The target is an RNA polymerase sigma-70 subunit from an unclassified Sporosarcina, and the sequence shown may be just one domain of it. Sigma factors guide bacterial RNA polymerase to the promoters where transcription starts. The binder is an antibody Fv, one heavy-chain and one light-chain variable domain. Every structure and every binding outcome below is computed by a structure prediction model, not measured.

Target sequence: MKKRGKIKKGLVSQLKENGTTAQHHMDMVDNYLTMWDMAQALEVDFHNNGVKVMTSTGSKINPSIPEYTKTNNQMLRLLSEMGLKPVRQEPEVDPDEDY

Starting binder sequence: VH: EVQLLESGGGLVQPGGSLRLTCATSGFTFSKYDMSWVRQAPGKGLEWVSSYSAKGNKIYYADSVKGRFTISRDNSKSTLSLHMNSLRAEDSALYFCAKGAKDLPYYGLFLSWGQGTLVTVSS VL: DIQMTQSPSTLSASVGDRVTITCRASQSIVLKLAWYQQKPGKAPKLLIYTADFLRSGVPSRFSGSGSGTEFTLTISSLQPDDFATYYCQHFLYYPATFGQGTKVEIK

The predicted pose of the binder on its target:
Amino acid sequence: MKKRGKIKKGLVSQLKENGTTAQHHMDMVDNYLTMWDMAQALEVDFHNNGVKVMTSTGSKINPSIPEYTKTNNQMLRLLSEMGLKPVRQEPEVDPDEDY
Amino acid sequence: EVQLLESGGGLVQPGGSLRLTCATSGFTFSKYDMSWVRQAPGKGLEWVSSYSAKGNKIYYADSVKGRFTISRDNSKSTLSLHMNSLRAEDSALYFCAKGAKDLPYYGLFLSWGQGTLVTVSS
Amino acid sequence: DIQMTQSPSTLSASVGDRVTITCRASQSIVLKLAWYQQKPGKAPKLLIYTADFLRSGVPSRFSGSGSGTEFTLTISSLQPDDFATYYCQHFLYYPATFGQGTKVEIK
């Protein structure tokens, strides 16, 4: 949950640097974060439940994978529309641990 | 500083067994995915197995499934690979790799040991 | 499973050359692509993750691009330290497969 806050802070900071802090840009940040929540849940699902799932008619690709791809593409479109870059962290740093 | 040190490699006959061990330090071992990746002499990298920290999920390449068993000991900060029914095509340098502890970086190999050599020959 | 295909397999270049290596995934991996450098007798080293993000400490002459199924690694001005083998790798899910590698050799 602290990851979400760091992402929001990073996106809002970029908006301030660009001088684009109108309400519609702030609404777009909220939309991005909603999609980020969805992408997280989808990735948790296929990470935990695997690439293939069993159905009554056999094994098929986990539907969370194509939905994850779609959600990420929409998130990238939102960033492009805001003129922003993704907020990323070094993989070795845990944003949820205090120092 | 992150350190990974593999051991347990050696020469073994086909059908034999080996146990590889990776001793780790410099990070909270229990929080990170851990993996084995191998490289046959003069060849490319091949993922072998991973043990996730979150959810305790275990994954194997099809080429080793049923023959290899990955395990981790969080109290000793060690990763192991128990290899049975070894074949000539298992001959490789076996690397221990530290993975990610959370989304979205599962599957990345952040830090690598220097490897331990396994040679399977008659 | 996702197959990763690199080209070329071997590339001869001189110091100062611009080098481009390509990597193709058999299905979309979105931005879940990493690039590794490996020198003879050494472990691989992560250079780039999420397609275009340089790991801390990697020289700025390295860059990555692409999304979906097509990705590139570029070295803008090849240095003596850059003669190595480079691997792409997807990390969308396990199995996390590698390309076959691209050996960059001195001309």
């Amino acid at each position: 949950m602290k990851k979400r806050g760091k992402i929001k802070k990073g996106l809002v900071s970029q908006l301030k640097e660009n001088g684009t802090t109108a309400q519609h840009h702030m609404d777009m940040v909220d939309n991005y974060l909603t999609m980020w929540d969805m992408a997280q849940a989808l990735e948790v699902d296929f990470h935990n439940n695997g690439v293939k799932v069993m159905t009554s008619t056999g094994s098929k690709i986990n539907p969370s994978i194509p939905e994850y791809t779609k959600t990420n593409n929409q998130m990238l479109r939102l960033l492009s529309e805001m003129g922003l870059k993704p907020v990323r962290q070094e993989p070795e740093v845990d944003p949820d641990e205090d120092y | 500083e992150v350190q990974l040190l593999e051991s347990g490699g050696g020469l073994v006959q086909p059908g034999g067994s080996l146990r590889l061990t990776c001793a780790t330090s410099g990070f909270t071992f229990s929080k990170y995915d851990m993996s084995w990746v191998r490289q046959a002499p003069g060849k490319g990298l091949e993922w072998v197995s991973s043990y996730s920290a979150k959810g305790n999920k275990i994954y194997y390449a099809d080429s080793v499934k049923g023959r290899f068993t990955i395990s981790r000991d969080n109290s000793k900060s060690t990763l192991s690979l128990h290899m049975n029914s070894l074949r000539a095509e298992d001959s490789a340098l076996y690397f221990c790799a530290k993975g990610a502890k959370d989304l979205p970086y599962y599957g990345l190999f952040l830090s690598w040991g220097q490897g331990t050599l396994v040679t399977v020959s008659s | 499973d996702i197959q990763m295909t690199q080209s070329p397999s071997t590339l001869s270049a001189s110091v100062g050359d611009r080098v481009t290596i390509t990597c193709r995934a058999s299905q979309s991996i979105v931005l879940k692509l990493a690039w590794y450098q490996q020198k003879p007798g050494k472990a691989p080293k992560l250079l780039i993750y999420t397609a275009d993000f340089l790991r801390s400490g990697v020289p700025s002459r390295f860059s990555g691009s692409g999304s979906g199924t097509e990705f590139t690694l570029t070295i803008s001005s090849l240095q003596p330290d850059d003669f190595a083998t480079y691997y792409c790798q997807h990390f969308l899910y396990y199995p996390a497969t590698f390309g076959q590698g691209t050996k960059v050799e001195i001309k």

Residues are numbered sequentially along each chain as shown, not by an antibody numbering scheme.

The site on the target has two parts. One is helical, with E43, V44, F46, H47 and N48 on one stretch and I65, Y68, T69, N72 and L76 on another. The other is a loop from P86 to D98, rich in acidic residues (E90, E92, D94, E97, D98) but also carrying the basic R88. In the starting model, light-chain Y93 packs against target F46, V51 and I65, while light-chain V30 rests on T69 and N72. Heavy-chain K31 and K101 form salt bridges with the acidic loop, heavy-chain L103 packs on the E43 helix, and heavy-chain Y105 lies against P91. This is the first working design; a mutation is carried forward only when it improves the prediction.

The first design carries heavy-chain A100P, in CDR-H3. Predicted consequence of A100P: preserved binding. A100 has no steady contact with the target, and neither does P100. Heavy-chain Y32 gains a hydrogen bond to target E97 and packs on it, yet the prediction does not move, and the contacts don't say why. The working design stays as it is.

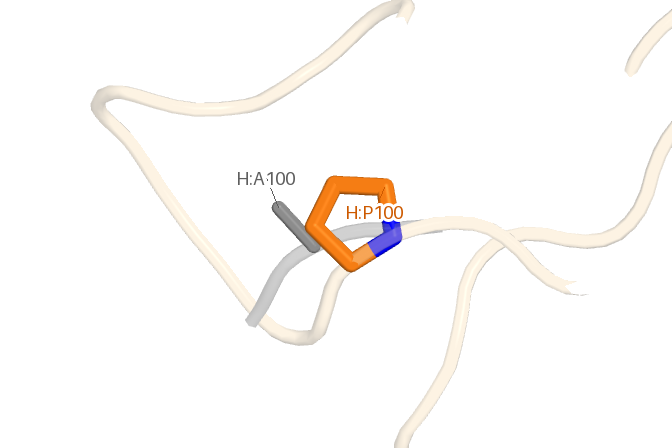
Heavy-chain A100P, old side chain in gray and new one in orange, with no target residue (blue) close enough to be drawn. In every panel, a dashed line is a polar contact in that particular model; the text follows the consensus of the predictions, so the two can differ.

Next comes light-chain S28T, in CDR-L1. On this prediction, S28T would make binding no different. S28 only grazes target T69, while T28 packs against it. The extra methyl group probably adds too little contact to matter by itself. The mutation is not kept.

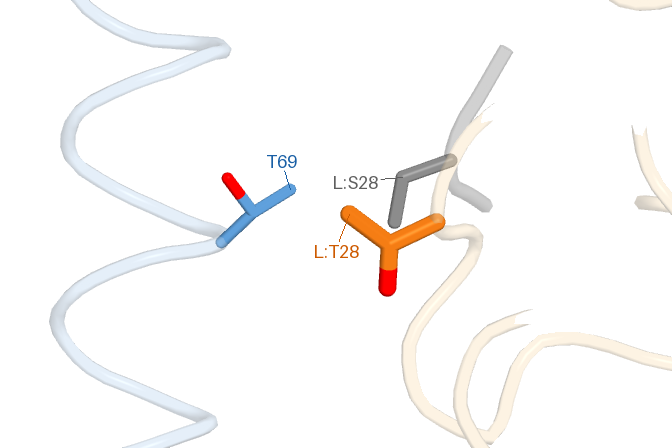
Light-chain S28T beside target T69.

Three mutations now arrive together: heavy-chain L108F and S111M, both in CDR-H3, and light-chain V30E, in CDR-L1. Binding is evaluated for L108F+S111M+V30E, which is predicted to hurt it. F108 loses the packing that L108 had on target P91, M111 makes only a glancing contact with E97, and E30 trades V30's packing on T69 and N72 for a hydrogen bond to Y68. The whole binder also shifts. Lost hydrophobic contact is a plausible reason, but the three mutations can't be separated. The working design is unchanged.

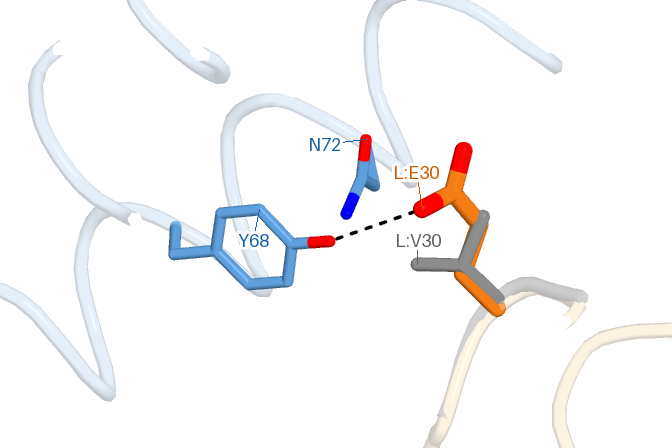
Light-chain V30E near target Y68 and N72, with the old binder laid onto the new pose.

Heavy-chain K57S shortens a side chain in CDR-H2. My guess, following the model, is that K57S leaves binding unchanged. K57 hydrogen-bonds to the backbone of target N48 and packs on that residue; S57 keeps the hydrogen bond and loses the packing. The retained bond may be what matters more here. K57 stays.

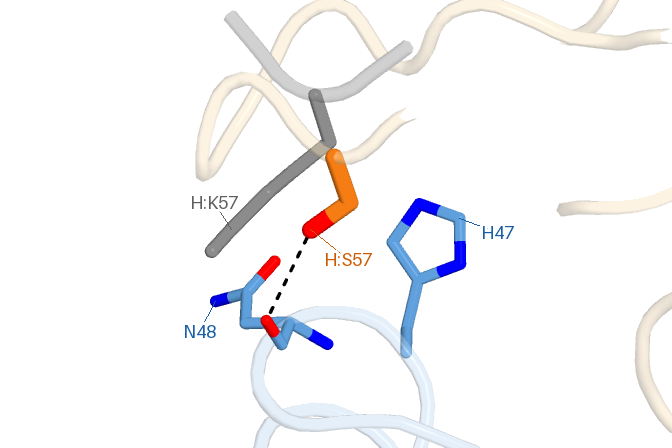
Heavy-chain K57S beside target H47 and N48.

Light-chain D52N, in CDR-L2, removes a negative charge. Predicted affinity for the target after D52N: unchanged. D52 forms a salt bridge with target R88, and N52 has no steady contact at all. That salt bridge probably contributes little overall. D52 is retained.

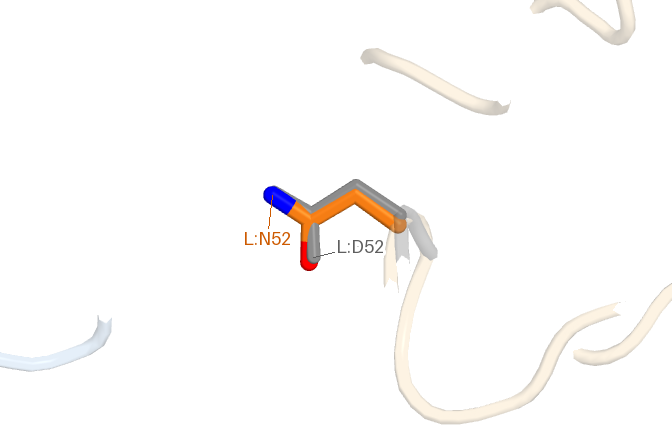
Light-chain D52N, with the old binder laid onto the new pose and no target residue close enough to be drawn.

Heavy-chain Y105F, in CDR-H3, removes a single hydroxyl group. Predicted consequence of Y105F: strengthened binding. Y105 hydrogen-bonds to the backbone of target Q89 and packs on P91. F105 gives up that bond but packs on Q89, E90 and P91. The binder shifts, and light-chain Y49 and L54 gain hydrogen bonds around R88 and Q89. Broader aromatic contact, together with these new bonds, likely outweighs the lost one. Y105F is carried forward into the working design.

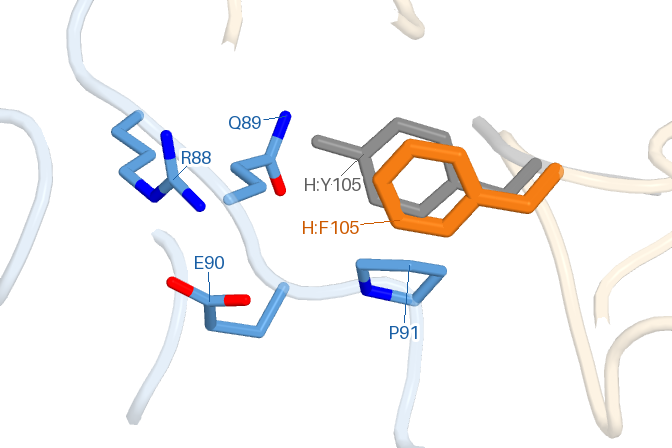
Heavy-chain Y105F against target R88, Q89, E90 and P91.

Heavy-chain L103Q puts a polar side chain in the middle of CDR-H3. On this prediction, L103Q would make binding weaker. L103 packs on target E43 and V44, and its backbone hydrogen-bonds to K3. Q103 keeps the K3 bond and adds one to the backbone of Q40, but no longer packs on V44. A polar side chain is probably a poor substitute for a greasy one beside valine. L103 stays.

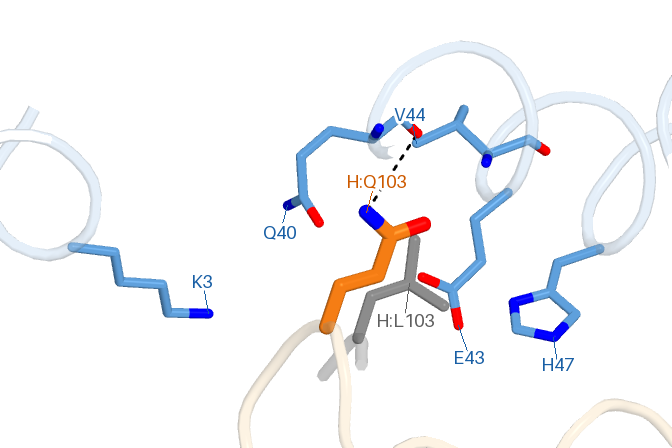
Heavy-chain L103Q near target K3, Q40, E43, V44 and H47.

The next design pairs heavy-chain F105H with light-chain Y93K, in CDR-L3. Binding is evaluated for F105H+Y93K, which is predicted to hurt it badly. In the working design, F105 packs on target Q89, E90 and P91, and Y93 packs on F46, V51 and I65. With both replaced, the model finds no placement it trusts, so the new contacts can't be read. A charged lysine is likely unwelcome against those three hydrophobic residues, though the pair doesn't show which mutation does the damage. Neither is kept.

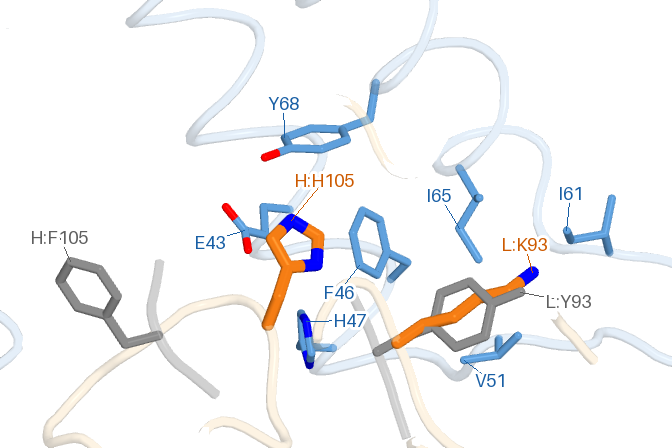
Heavy-chain F105H and light-chain Y93K, laid onto the earlier design's pose, with target E43, F46, H47, V51, I61, I65 and Y68.

Heavy-chain L103Y returns to position 103 with a large aromatic. My guess, again from the model, is that L103Y weakens binding. Y103 keeps the backbone bond to target K3 and reaches W36, A39, Q40 and E43, but leaves V44. Elsewhere, heavy-chain K57 loses its hydrogen bond to the backbone of N48. The tyrosine's bulk may disturb its surroundings more than its added contacts repay. L103 remains.

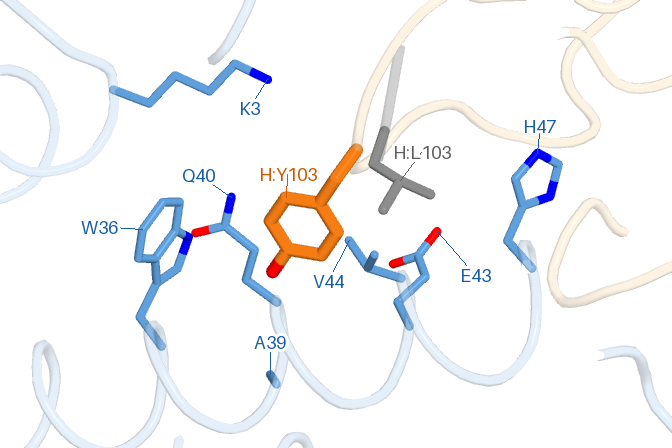
Heavy-chain L103Y among target K3, W36, A39, Q40, E43, V44 and H47.

Position 103 changes again, with heavy-chain Y32R, in CDR-H1, joined to L103P. Predicted affinity for the target after Y32R+L103P: reduced. R32, like Y32, makes only light contact with the acidic loop, even though its charge is opposite. P103 still packs on Q40, E43 and V44 but loses the backbone bond to K3, and heavy-chain L108 comes off P91. Proline's rigid ring may suit this spot poorly, but the two mutations aren't separated. The working design stands.

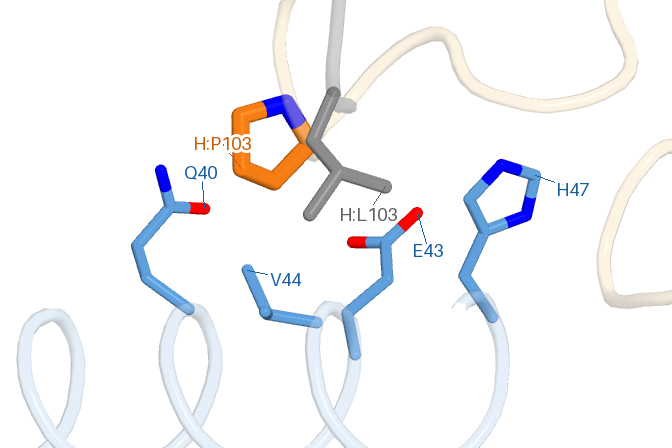
Heavy-chain L103P near target Q40, E43, V44 and H47.

Now heavy-chain Y32N is combined with P104K, in CDR-H3. Predicted consequence of Y32N+P104K: greatly weakened binding. N32 loses even the faint contact Y32 had with target E92 and V93. K104 hydrogen-bonds to Q40 and packs on E43, which looks favorable. But the binder shifts, K57 no longer packs on N48, and heavy-chain Y59 loses its bond to the backbone of H47. The new lysine contacts probably don't repay those losses. Neither mutation is kept.

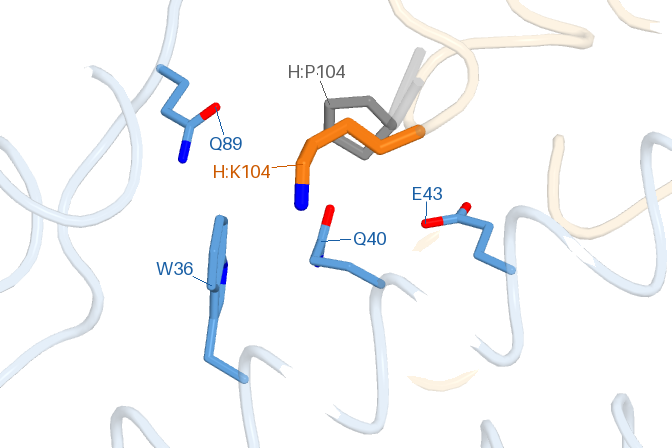
Heavy-chain P104K near target W36, Q40, E43 and Q89.

Light-chain Y49W swaps one aromatic for another at a framework position. On this prediction, Y49W would make binding no different. Y49 hydrogen-bonds to target R88 and E90 and to the backbone of Q89. W49 keeps only the backbone bond, while packing on R88, E90 and P91. Wider aromatic contact may offset the lost bonds. Y49 stays.

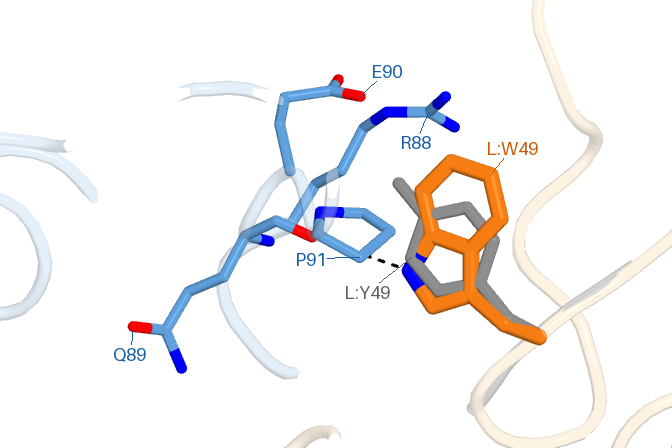
Light-chain Y49W against target R88, Q89, E90 and P91.

Heavy-chain Y106L, in CDR-H3, comes with light-chain R55Y, in CDR-L2. Binding is evaluated for Y106L+R55Y, which is predicted to help it. L106 packs on target H47, just as Y106 does. R55 sits loosely by R88, a like charge, whereas Y55 hydrogen-bonds to E92. Heavy-chain K98 also gains a salt bridge with E92, and A100 now packs on P91. Relief from the like charge may contribute, but the credit belongs to the pair. Both mutations join the working design.

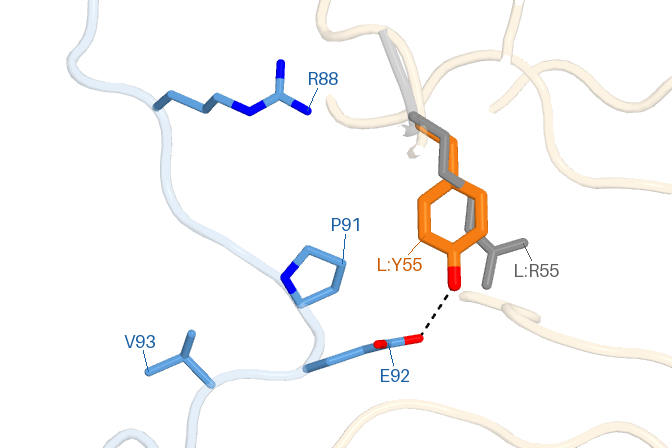
Light-chain R55Y near target R88, P91, E92 and V93.

Three more mutations come together: heavy-chain A100L with light-chain Y93L and Y94N. My guess, from the model, is that A100L+Y93L+Y94N weakens binding severely. Beforehand, A100 packs on target P91, Y93 on F46, V51 and I65, and Y94 lightly touches V51. Afterward, no placement is reliable enough to interpret. Leucine is greasy but lacks tyrosine's ring, which may matter at 93, though the trio hides which change is to blame. All three are dropped.

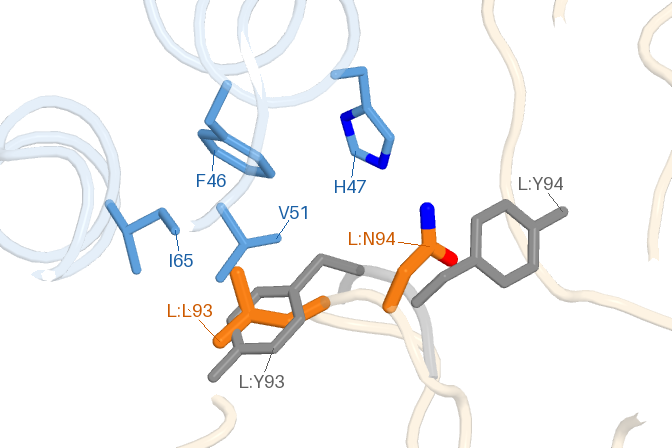
Light-chain Y93L and Y94N, laid onto the earlier design's pose, near target F46, H47, V51 and I65.

Heavy-chain Y32F joins A100P and light-chain S28T, two mutations already seen alone. Predicted affinity for the target after Y32F+A100P+S28T: improved. F32 packs on target E92, which Y32 only brushes; P100 packs on P91, as A100 does; T28 packs on T69. Heavy-chain K31 gains a salt bridge with E97, while L108 leaves P91. The added contacts probably explain the gain jointly. A100P and S28T were neutral alone in an earlier background, but that doesn't prove Y32F is responsible. All three enter the working design.

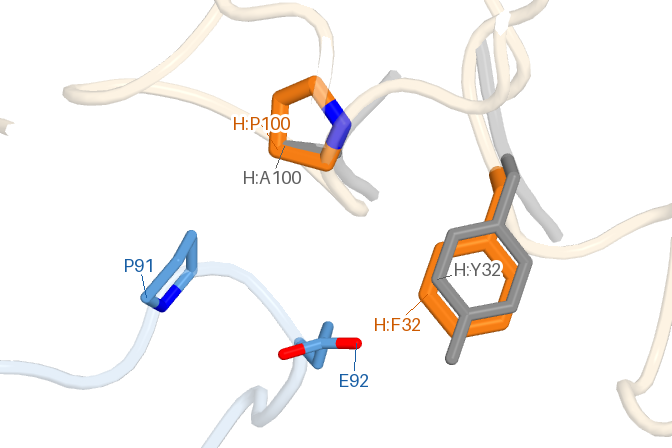
Heavy-chain A100P and Y32F near target P91 and E92.

This is the best design overall, predicted to bind far better than the start, with a confidently modelled interface.

Final binder sequence: VH: EVQLLESGGGLVQPGGSLRLTCATSGFTFSKFDMSWVRQAPGKGLEWVSSYSAKGNKIYYADSVKGRFTISRDNSKSTLSLHMNSLRAEDSALYFCAKGPKDLPFLGLFLSWGQGTLVTVSS VL: DIQMTQSPSTLSASVGDRVTITCRASQTIVLKLAWYQQKPGKAPKLLIYTADFLYSGVPSRFSGSGSGTEFTLTISSLQPDDFATYYCQHFLYYPATFGQGTKVEIK

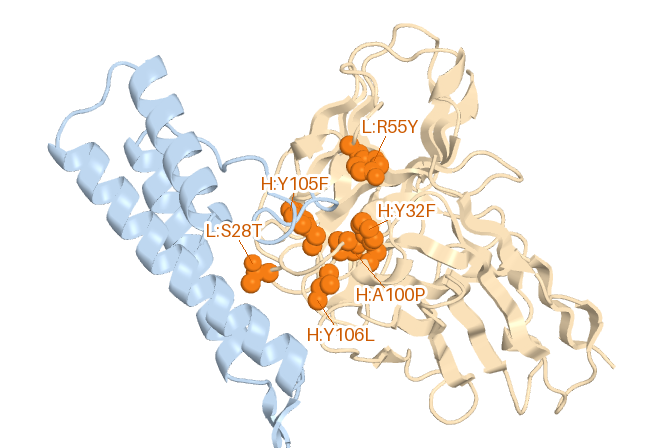
The whole final complex, target in pale blue and binder in pale orange, with the side chains that differ from the start as orange spheres.

What the predictions favor is a binder that matches both halves of this site. Against the helices, light-chain 93 appears to want an aromatic: Y93 covers target F46, V51 and I65, and both designs that replace it fail badly, though always alongside other mutations. Heavy-chain 103 favors leucine. Glutamine and tyrosine each weaken predicted binding alone, and proline does so in company. Light-chain 30 suits a small greasy residue such as valine, with the caution that glutamate was tried only in a group.

Along the loop, heavy-chain 105 favors phenylalanine over tyrosine, the clearest single gain. Lysines at heavy-chain 31, 98 and 101 pair with acidic target residues and are sensible to keep, although none was mutated. Light-chain 55 seems better as tyrosine than as arginine near R88, and heavy-chain 32 as phenylalanine, but both gains came in combinations. Heavy-chain 57 and light-chain 49 and 52 each tolerate the one substitution tried.

The things to avoid are polar or oversized side chains at heavy-chain 103, charge at light-chain 93, and trust in a new contact for its own sake: lysine at heavy-chain 104 gains contacts in a design predicted to bind far worse.